Reading a nanobody interface with an AsnC family regulator

A leucine sits near the end of a helix on the target, an AsnC family transcriptional regulator from the Terrabacteria group. With the alanine beside it, it forms a small hydrophobic patch between an acidic stretch of helix and a strand rich in charged side chains.

The target sequence is: MITAFVLIRARGDRIAALGEAIAELPQVAEVYSVTGPFDLVALLRLQDLEELDDAVTQGILALEGVERTETLLAFRAYPKKLLDQGFALGGE

The starting nanobody is: QLQLVESGGGLVQAGGSLRLSCTASGSVSLMGWFRQGPGKEREFVAYIKVSNGRTYYADSVKGRFTISRDNAKNTLYLQMNSLKSEDTAVYYCAATSDGRTQERVWGKGTRVTVSS

A model of the two together, with the target as the first chain:
């Protein structure tokens, strides 16, 4: 299981539509509209690095209005301990 | 500054073929084509990954269009066969810069008109 964050700069009139489209990609767990130099951040969960390349190339960069991406590959997770549900385990 | 120059657009009859070219002035990691038909949003057509030659196509063009690259000329091609009237569009070359960030750069476009 590999976690990556894809930072996306988008044409302003496309931000909402891109957020919805990117959220529907099979490798994407969550998408957030954010402040700062990027417009969206997508959280990806992947089997391997080839899947990351495909998700970014075929999934994200093929969408109209995507101007720039930057991919941050996660090395280690620091989950808050929870007692009851959808737990965050080390390793994600 | 990375620049893309397209050529090869023109008028062609339905069922015919046309080859588009795009030359990049610098290093790119991904090259491809988008198109914008009359009254439509710009849509993805095809990509080729520079490092390994892997190709990606929109469903509407699979089997009819072939993307390729000439390394010596830093030139991208789109071979368009079995053209249909719905392929009428301005075709834009697109590339992403090489490196940690994937900055998108666009050409000015080349017009393709498919007459029936």
């Amino acid at each position: 299981m590999i976690t990556a964050f894809v930072l996306i700069r988008a044409r302003g009139d496309r931000i909402a539509a891109l957020g919805e489209a990117i959220a529907e990609l099979p490798q994407v767990a969550e998408v957030y509209s954010v402040t700062g130099p990027f417009d969206l951040v997508a959280l990806l969960r992947l089997q391997d690095l080839e899947e990351l390349d495909d998700a970014v190339t075929q999934g994200i960069l093929a969408l109209e209005g995507v101007e720039r991406t930057e991919t941050l590959l996660a090395f280690r997770a620091y989950p808050k301990k929870l007692l009851d549900q959808g737990f965050a385990l080390g390793g994600e | 500054q990375l620049q893309l120059v397209e050529s090869g657009g023109g008028l062609v009859q339905a069922g015919g073929s046309l080859r588009l070219s795009c030359t990049a002035s610098g290093s790119v990691s991904l090259m491809g084509w988008f198109r914008q038909g009359p009254g439509k949003e710009r849509e993805f057509v095809a990509y080729i990954k520079v490092s390994n030659g892997r190709t990606y196509y929109a469903d509407s063009v699979k089997g009819r269009f072939t993307i390729s690259r000439d390394n010596a000329k830093n030139t991208l091609y789109l071979q368009m066969n079995s053209l249909k009237s719905e392929d009428t569009a301005v075709y834009y070359c697109a590339a992403t810069s090489d490196g940690r960030t994937q900055e998108r750069v666009w050409g000015k476009g080349t017009r393709v008109t498919v007459s029936s």

Every structure and binding outcome here comes from computation rather than experiment. Residues are numbered sequentially along each chain, without an antibody numbering scheme.

In the starting model, the nanobody's framework and its first two binding loops, CDR1 and CDR2, face the helix, while CDR3 runs along the strand from target Glu67 to Glu70. Each candidate is compared with the parent sequence, the best design so far, and its mutations are carried forward only if it improves on that parent.

What does R104L, in CDR3, do to the starting design?

Prediction: By the model, the candidate is less likely to bind. Binder Arg104 donates a hydrogen bond to the backbone of target Leu61, rests against Glu67 and pairs with it backbone to backbone. Leucine's side chain cannot donate a hydrogen bond, which may matter, but the candidate has no reliable placement to inspect.

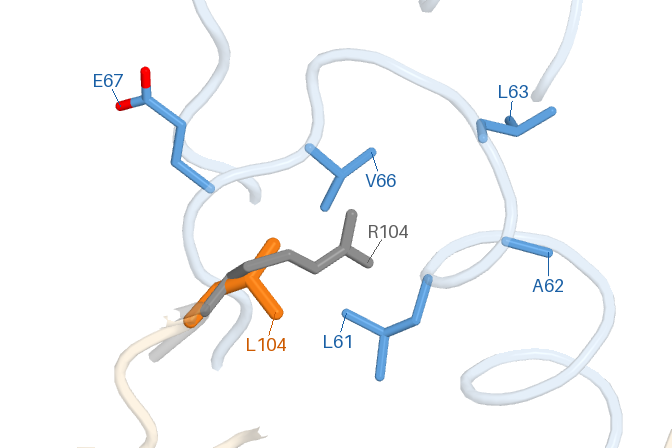
R104L overlaid on the parent's pose, with the old side chain gray, the new one orange and target residues, including Leu61 and Glu67, blue. Each close-up shows one of several predicted models, with close polar atoms joined by dashes; the text goes by what most predictions agree on, which may be fewer bonds.

How does Y47R, at the start of CDR2, fare?

Prediction: Binding becomes less likely in the model. Binder Tyr47 covers target Thr57, Leu61 and Ala62 and hydrogen-bonds to the Leu61 backbone. With arginine, the model finds no convincing arrangement. A flexible, charged chain is probably a poor substitute for a flat ring on this largely nonpolar patch.

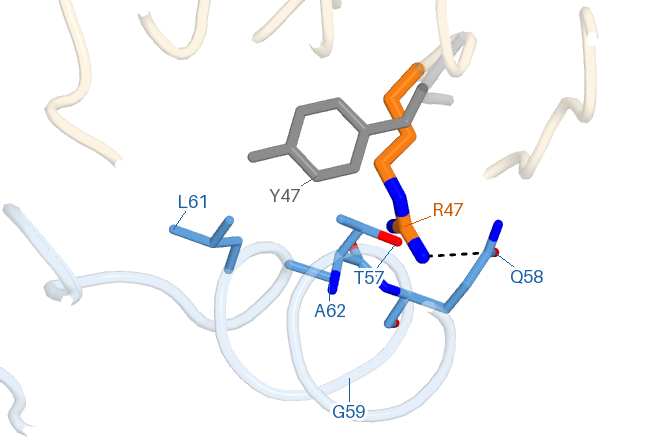
Y47R beside target Thr57, Gln58, Leu61 and Ala62.

What follows from R100P in CDR3?

Prediction: This candidate is more likely to bind, by the model, and becomes the parent sequence. Binder Arg100 forms a salt bridge with target Glu70, whereas proline only grazes that residue. The contacts do not explain the gain, though proline's restricted backbone could influence the shape of the loop.

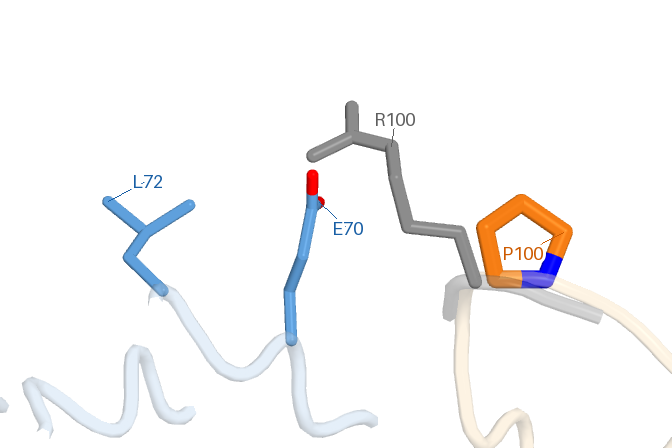
R100P with target Glu70 and Leu72.

What happens when R54K in CDR2 is combined with T96N in CDR3?

Prediction: The model rates the candidate more likely to bind, and both mutations are carried forward. Binder Lys54 keeps the salt bridges that arginine makes with target Glu50 and Asp54, so a positive charge still faces the acidic part of the helix. Binder Asn96, like the threonine before it, only brushes target Leu61. These similar contacts offer no explanation, and neither mutation can be credited alone.

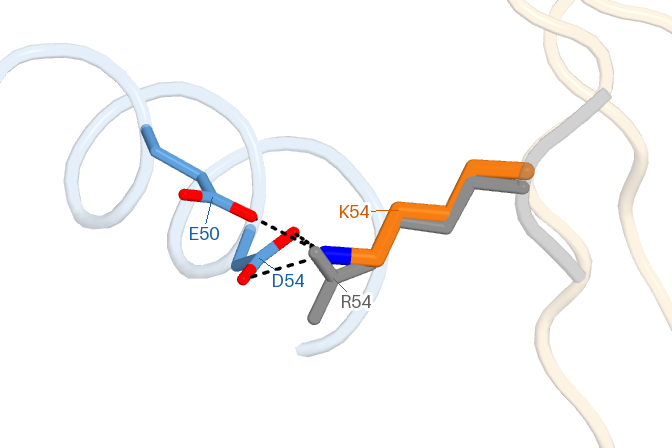
R54K with target Glu50 and Asp54.

On this background, what is the effect of P100R?

Prediction: Binding is more likely by the model, so arginine returns to the parent sequence, alongside Lys54 and Asn96. Binder Pro100 has no consistent partner here, while Arg100 lies against target Glu70, though without its earlier salt bridge. That contact may help. Since the opposite swap is favored on the starting background, the preference may depend on the residues at binder positions 54 and 96.

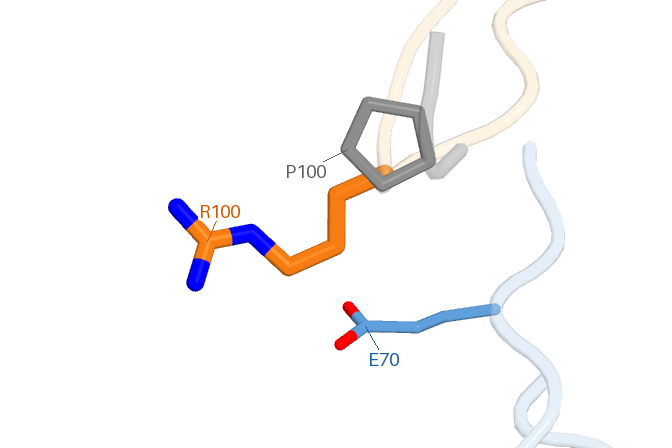
P100R next to target Glu70.

How do T101L and R104Y, both in CDR3, perform together?

Prediction: The pair leaves the nanobody far less likely to bind in the model. In the parent, binder Thr101 leans on target Arg68 and hydrogen-bonds to Glu70, while binder Arg104 lies along target Glu67. The candidate cannot be placed with confidence. More hydrophobic side chains may suit this charged strand poorly, but the two effects cannot be separated.

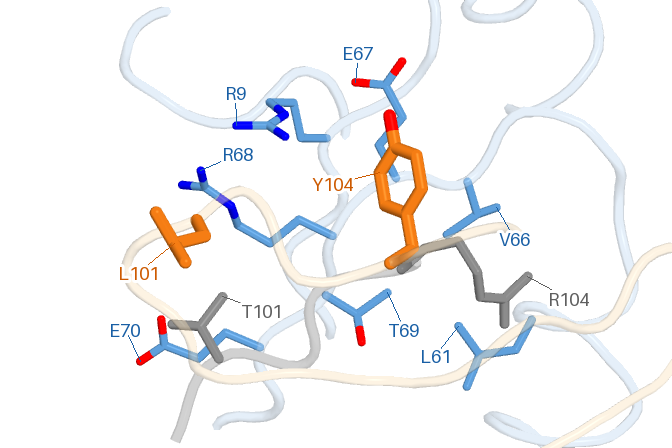
T101L and R104Y overlaid on the parent's pose, near target Glu67, Arg68 and Glu70.

What about the neighboring CDR3 pair, Q102L and E103Y?

Prediction: By the model, this candidate is much less likely to bind. Binder Gln102 shares a backbone hydrogen bond with target Thr69, and binder Glu103 forms salt bridges with target Arg9 and Arg68. No dependable complex emerges after the change. Losing the negative charge is a plausible cause, although leucine could also disturb the backbone pairing.

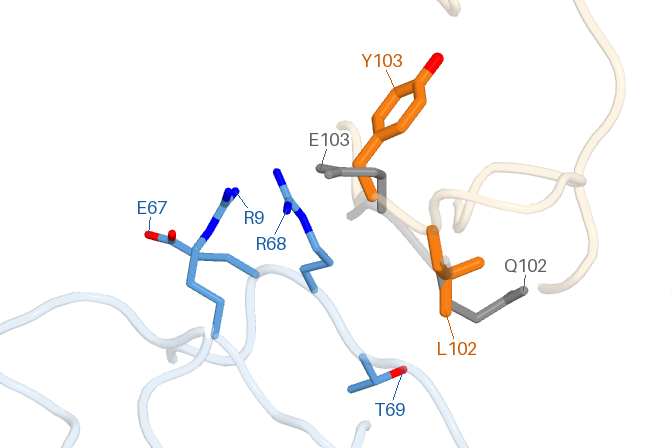
Q102L and E103Y overlaid on the parent's pose, near target Arg9, Arg68 and Thr69.

How does the design respond to K49Y in CDR2?

Prediction: Its modelled chance of binding falls sharply. Binder Lys49 forms a salt bridge with Asp53 on the target helix. Tyrosine is bulkier and uncharged, so it cannot replace that pairing, which may be why the nanobody's position becomes uncertain.

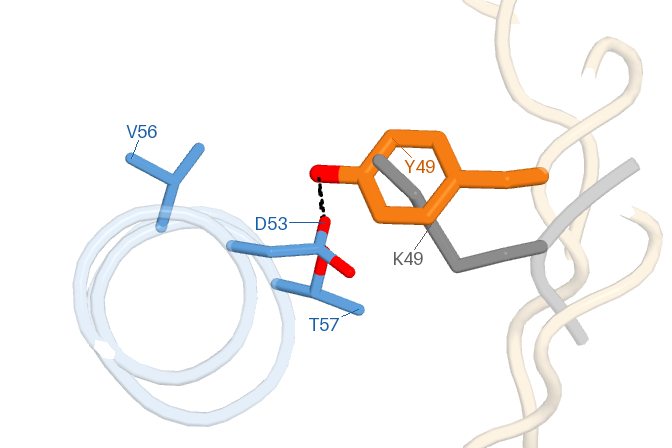
K49Y with target Asp53, Val56 and Thr57.

What does E103Y do on its own?

Prediction: The candidate is far less likely to bind, according to the model. Binder Glu103 pairs with target Arg9 and Arg68 and also packs against the latter, while the tyrosine variant has no well-defined fit. This mutation is therefore damaging even without Q102L, probably because a neutral ring cannot balance the arginines' charge. Whether Q102L is harmless remains open.

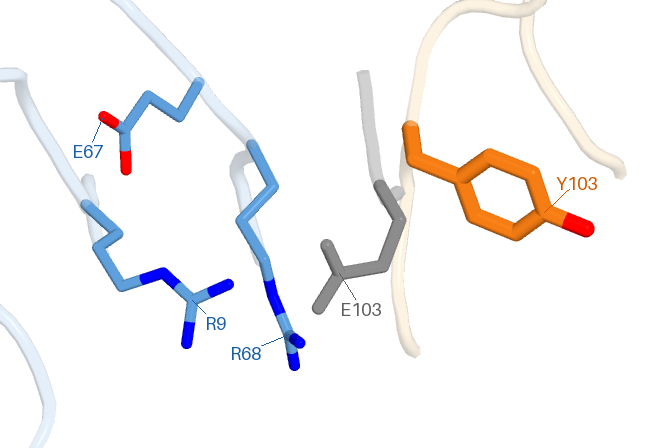
E103Y with target Arg9, Glu67 and Arg68.

Where does K49Q leave the design?

Prediction: The model makes it much less likely to bind. Glutamine is slender and polar, yet it cannot form the salt bridge between binder Lys49 and target Asp53, and no trustworthy pose results. Taken with K49Y, this points to lost charge more than to added bulk.

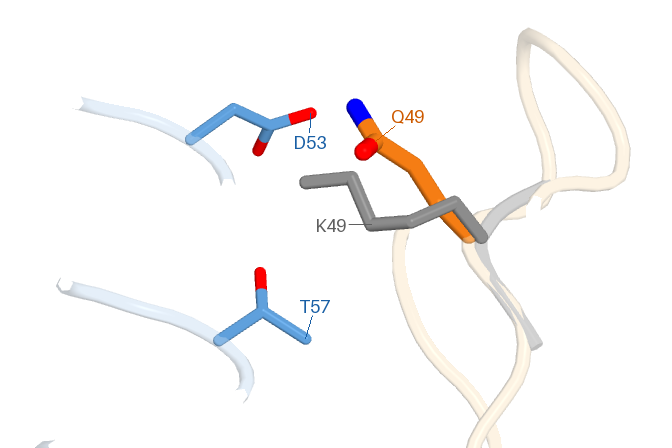
K49Q overlaid on the parent's pose, near target Asp53 and Thr57.

What is the effect of N96S, early in CDR3?

Prediction: Binding becomes far less likely in the model. Binder Asn96 makes only glancing contact with target Leu61, and serine has no lasting contact with the target. Farther along the loop, binder Arg100 no longer rests on target Glu70. The direct change seems too small for such an effect, so asparagine may help to hold CDR3 in shape.

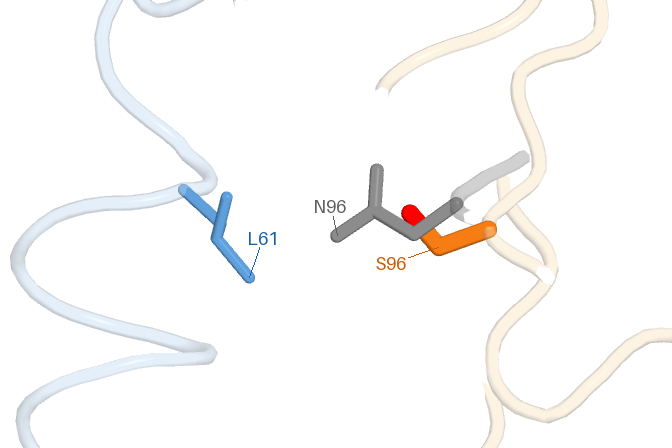
N96S beside target Leu61.

How does L30V in CDR1 fare together with R100P?

Prediction: This combination is much less likely to bind, by the model. Binder Leu30 reaches target Thr57 and binder Arg100 reaches target Glu70, but neither replacement keeps a steady contact. Elsewhere, binder Glu103 loses its salt bridge to target Arg9, and binder Tyr56 stops packing against target Asp54.

There are new contacts too: binder Lys49 and Asn96 settle against target Asp53 and Leu61 respectively, and binder Arg104 hydrogen-bonds to that leucine's backbone. The interface appears to shift, with the gains failing to offset the losses. Neither mutation can be blamed alone.

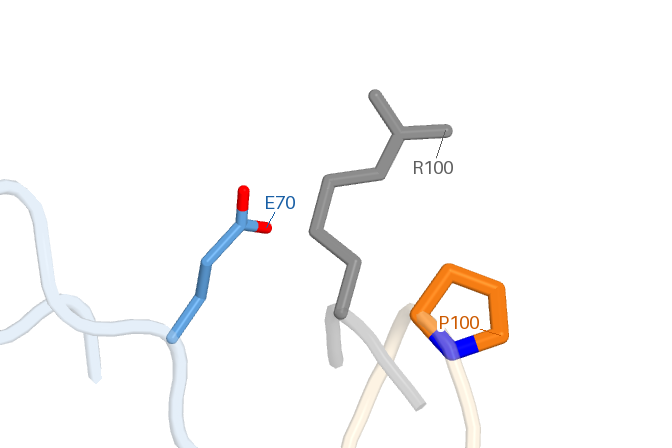
R100P near target Glu70.

What happens with Y47T?

Prediction: The model judges binding far less likely. Threonine retains a hydroxyl, but it is probably too short to reach the backbone of target Leu61 or to span Thr57 and Ala62 as binder Tyr47 does. That remains an inference, as the candidate's placement is unresolved.

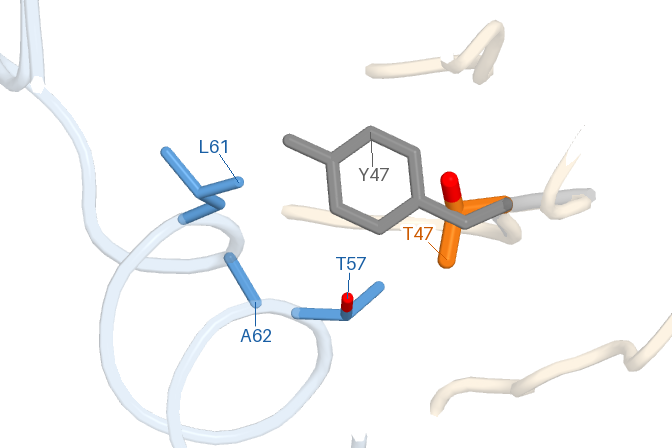
Y47T overlaid on the parent's pose, near target Thr57, Leu61 and Ala62.

What comes of pairing K49G with Q102L?

Prediction: By the model, the candidate is much less likely to bind, and it takes up no clear position. Glycine removes the binder side chain that pairs with target Asp53, which could be enough given the other results at position 49. Leucine could in principle keep the backbone bond from binder position 102 to target Thr69, and its own effect is unknown.

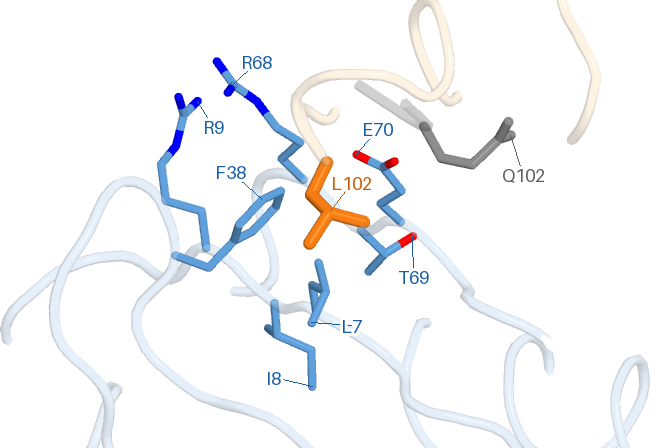
Q102L overlaid on the parent's pose, among target residues including Arg9, Arg68 and Thr69.

How do Y47V and K49V behave in combination?

Prediction: They make binding far less likely in the model. Valine is hydrophobic, but it lacks both the reach of binder Tyr47 across the target's Leu61 patch and the charge that binder Lys49 offers target Asp53. The model settles on no credible pose, plausibly because adjacent holds on the helix are lost together.

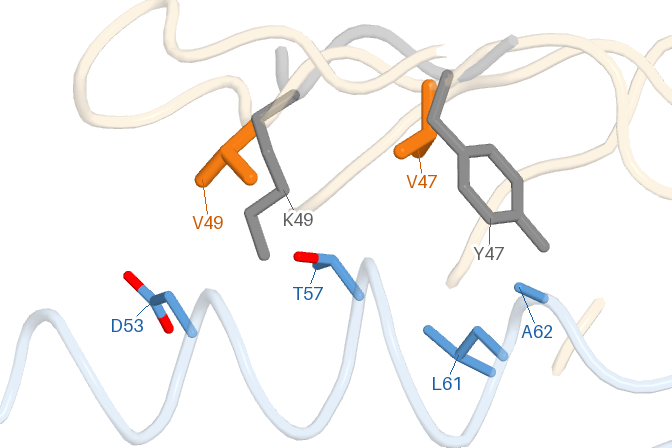
Y47V and K49V with target Asp53, Thr57, Leu61 and Ala62.

And what of Y47L with K49S?

Prediction: This candidate is also much less likely to bind, by the model, and its orientation is uncertain. Leucine offers more nonpolar surface than valine but has no hydroxyl for the backbone of target Leu61, and serine has no charge for target Asp53. Either loss may contribute, so the pair says little about leucine alone.

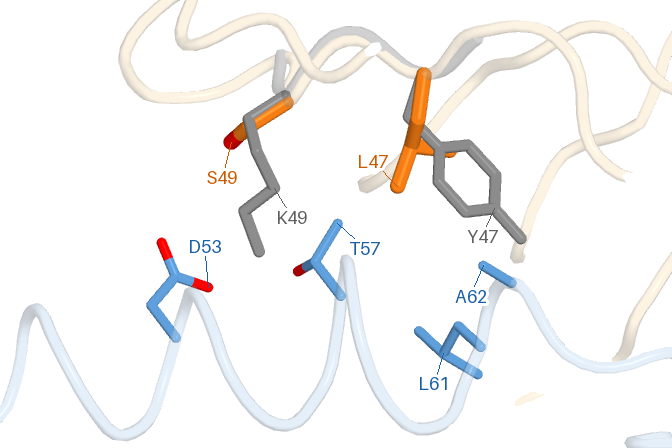
Y47L and K49S overlaid on the parent's pose, near target Asp53, Thr57, Leu61 and Ala62.

What does R104F do to the parent sequence?

Prediction: The modelled likelihood of binding drops steeply. In this parent, binder Arg104 packs against target Glu67 and pairs with its backbone, without the Leu61 hydrogen bond of the starting design. Phenylalanine yields no reliable complex. Together with the leucine and tyrosine candidates, this suggests that a long, positive side chain suits the surroundings of that glutamate better than a hydrophobic one.

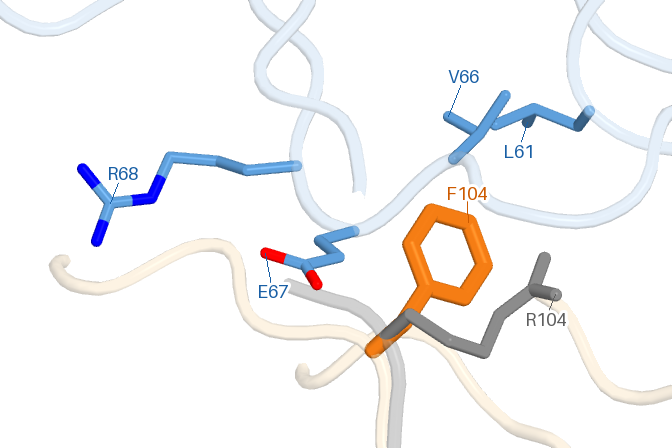
R104F overlaid on the parent's pose, near target Leu61, Val66, Glu67 and Arg68.

How does Y56D, on the strand leaving the CDR2 loop, fare?

Prediction: The nanobody is far less likely to bind, according to the model. Binder Tyr56 hydrogen-bonds to target Asp54 and lies across Asp54, Thr57 and Gln58. Aspartate gives up the ring and would bring a negative charge to an already acidic helix. Both changes probably hurt, though there is no firm pose to confirm either.

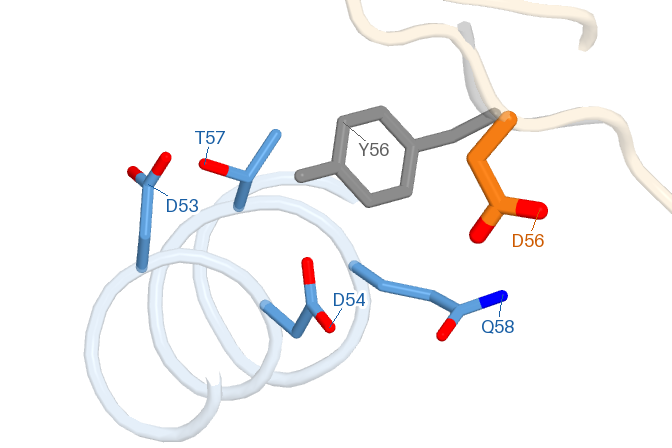
Y56D with target Asp53, Asp54, Thr57 and Gln58.

The best design overall is the parent sequence established by P100R: QLQLVESGGGLVQAGGSLRLSCTASGSVSLMGWFRQGPGKEREFVAYIKVSNGKTYYADSVKGRFTISRDNAKNTLYLQMNSLKSEDTAVYYCAANSDGRTQERVWGKGTRVTVSS

It differs from the start only by R54K and T96N, since position 100 returns to arginine. By the model it is far more likely to bind than the starting nanobody, although its contacts are much the same and its predicted interface is only moderately confident.

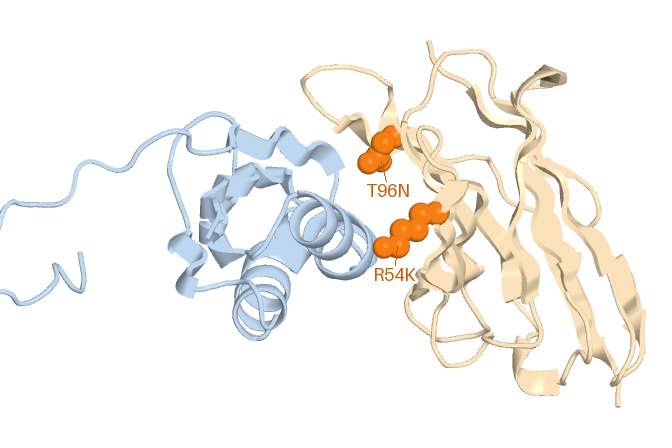
The whole final complex, with the target pale blue, the binder pale orange and the side chains changed by R54K and T96N as orange spheres.

Along the target helix, the predictions favor aromatic rings paired with positive charges. Binder Tyr47 covers the Leu61 patch, and binder Tyr56 spans target Asp54, Thr57 and Gln58, each adding a hydrogen bond. Binder Lys49 meets target Asp53, and binder Lys54 meets target Glu50 and Asp54. Around them, binder Leu30 touches target Thr57, binder Phe34 and Phe44 rest on target Ala62, and binder Arg42 pairs with target Glu64, though none of these supporting residues is tested alone.

Along the target strand, the predictions favor a polar CDR3 that pairs backbone to backbone through Gln102 and Arg104. Binder Glu103 supplies a negative charge for target Arg9 and Arg68, and binder Thr101 offers a hydrogen bond to target Glu70. Asparagine is preferred to serine at binder position 96 despite its scant contact, while the choice at position 100 appears to depend on context. The changes to avoid, by the model, are replacing the rings at binder positions 47 and 56, removing the charge at 49 or 103, and putting a hydrophobic side chain at 104.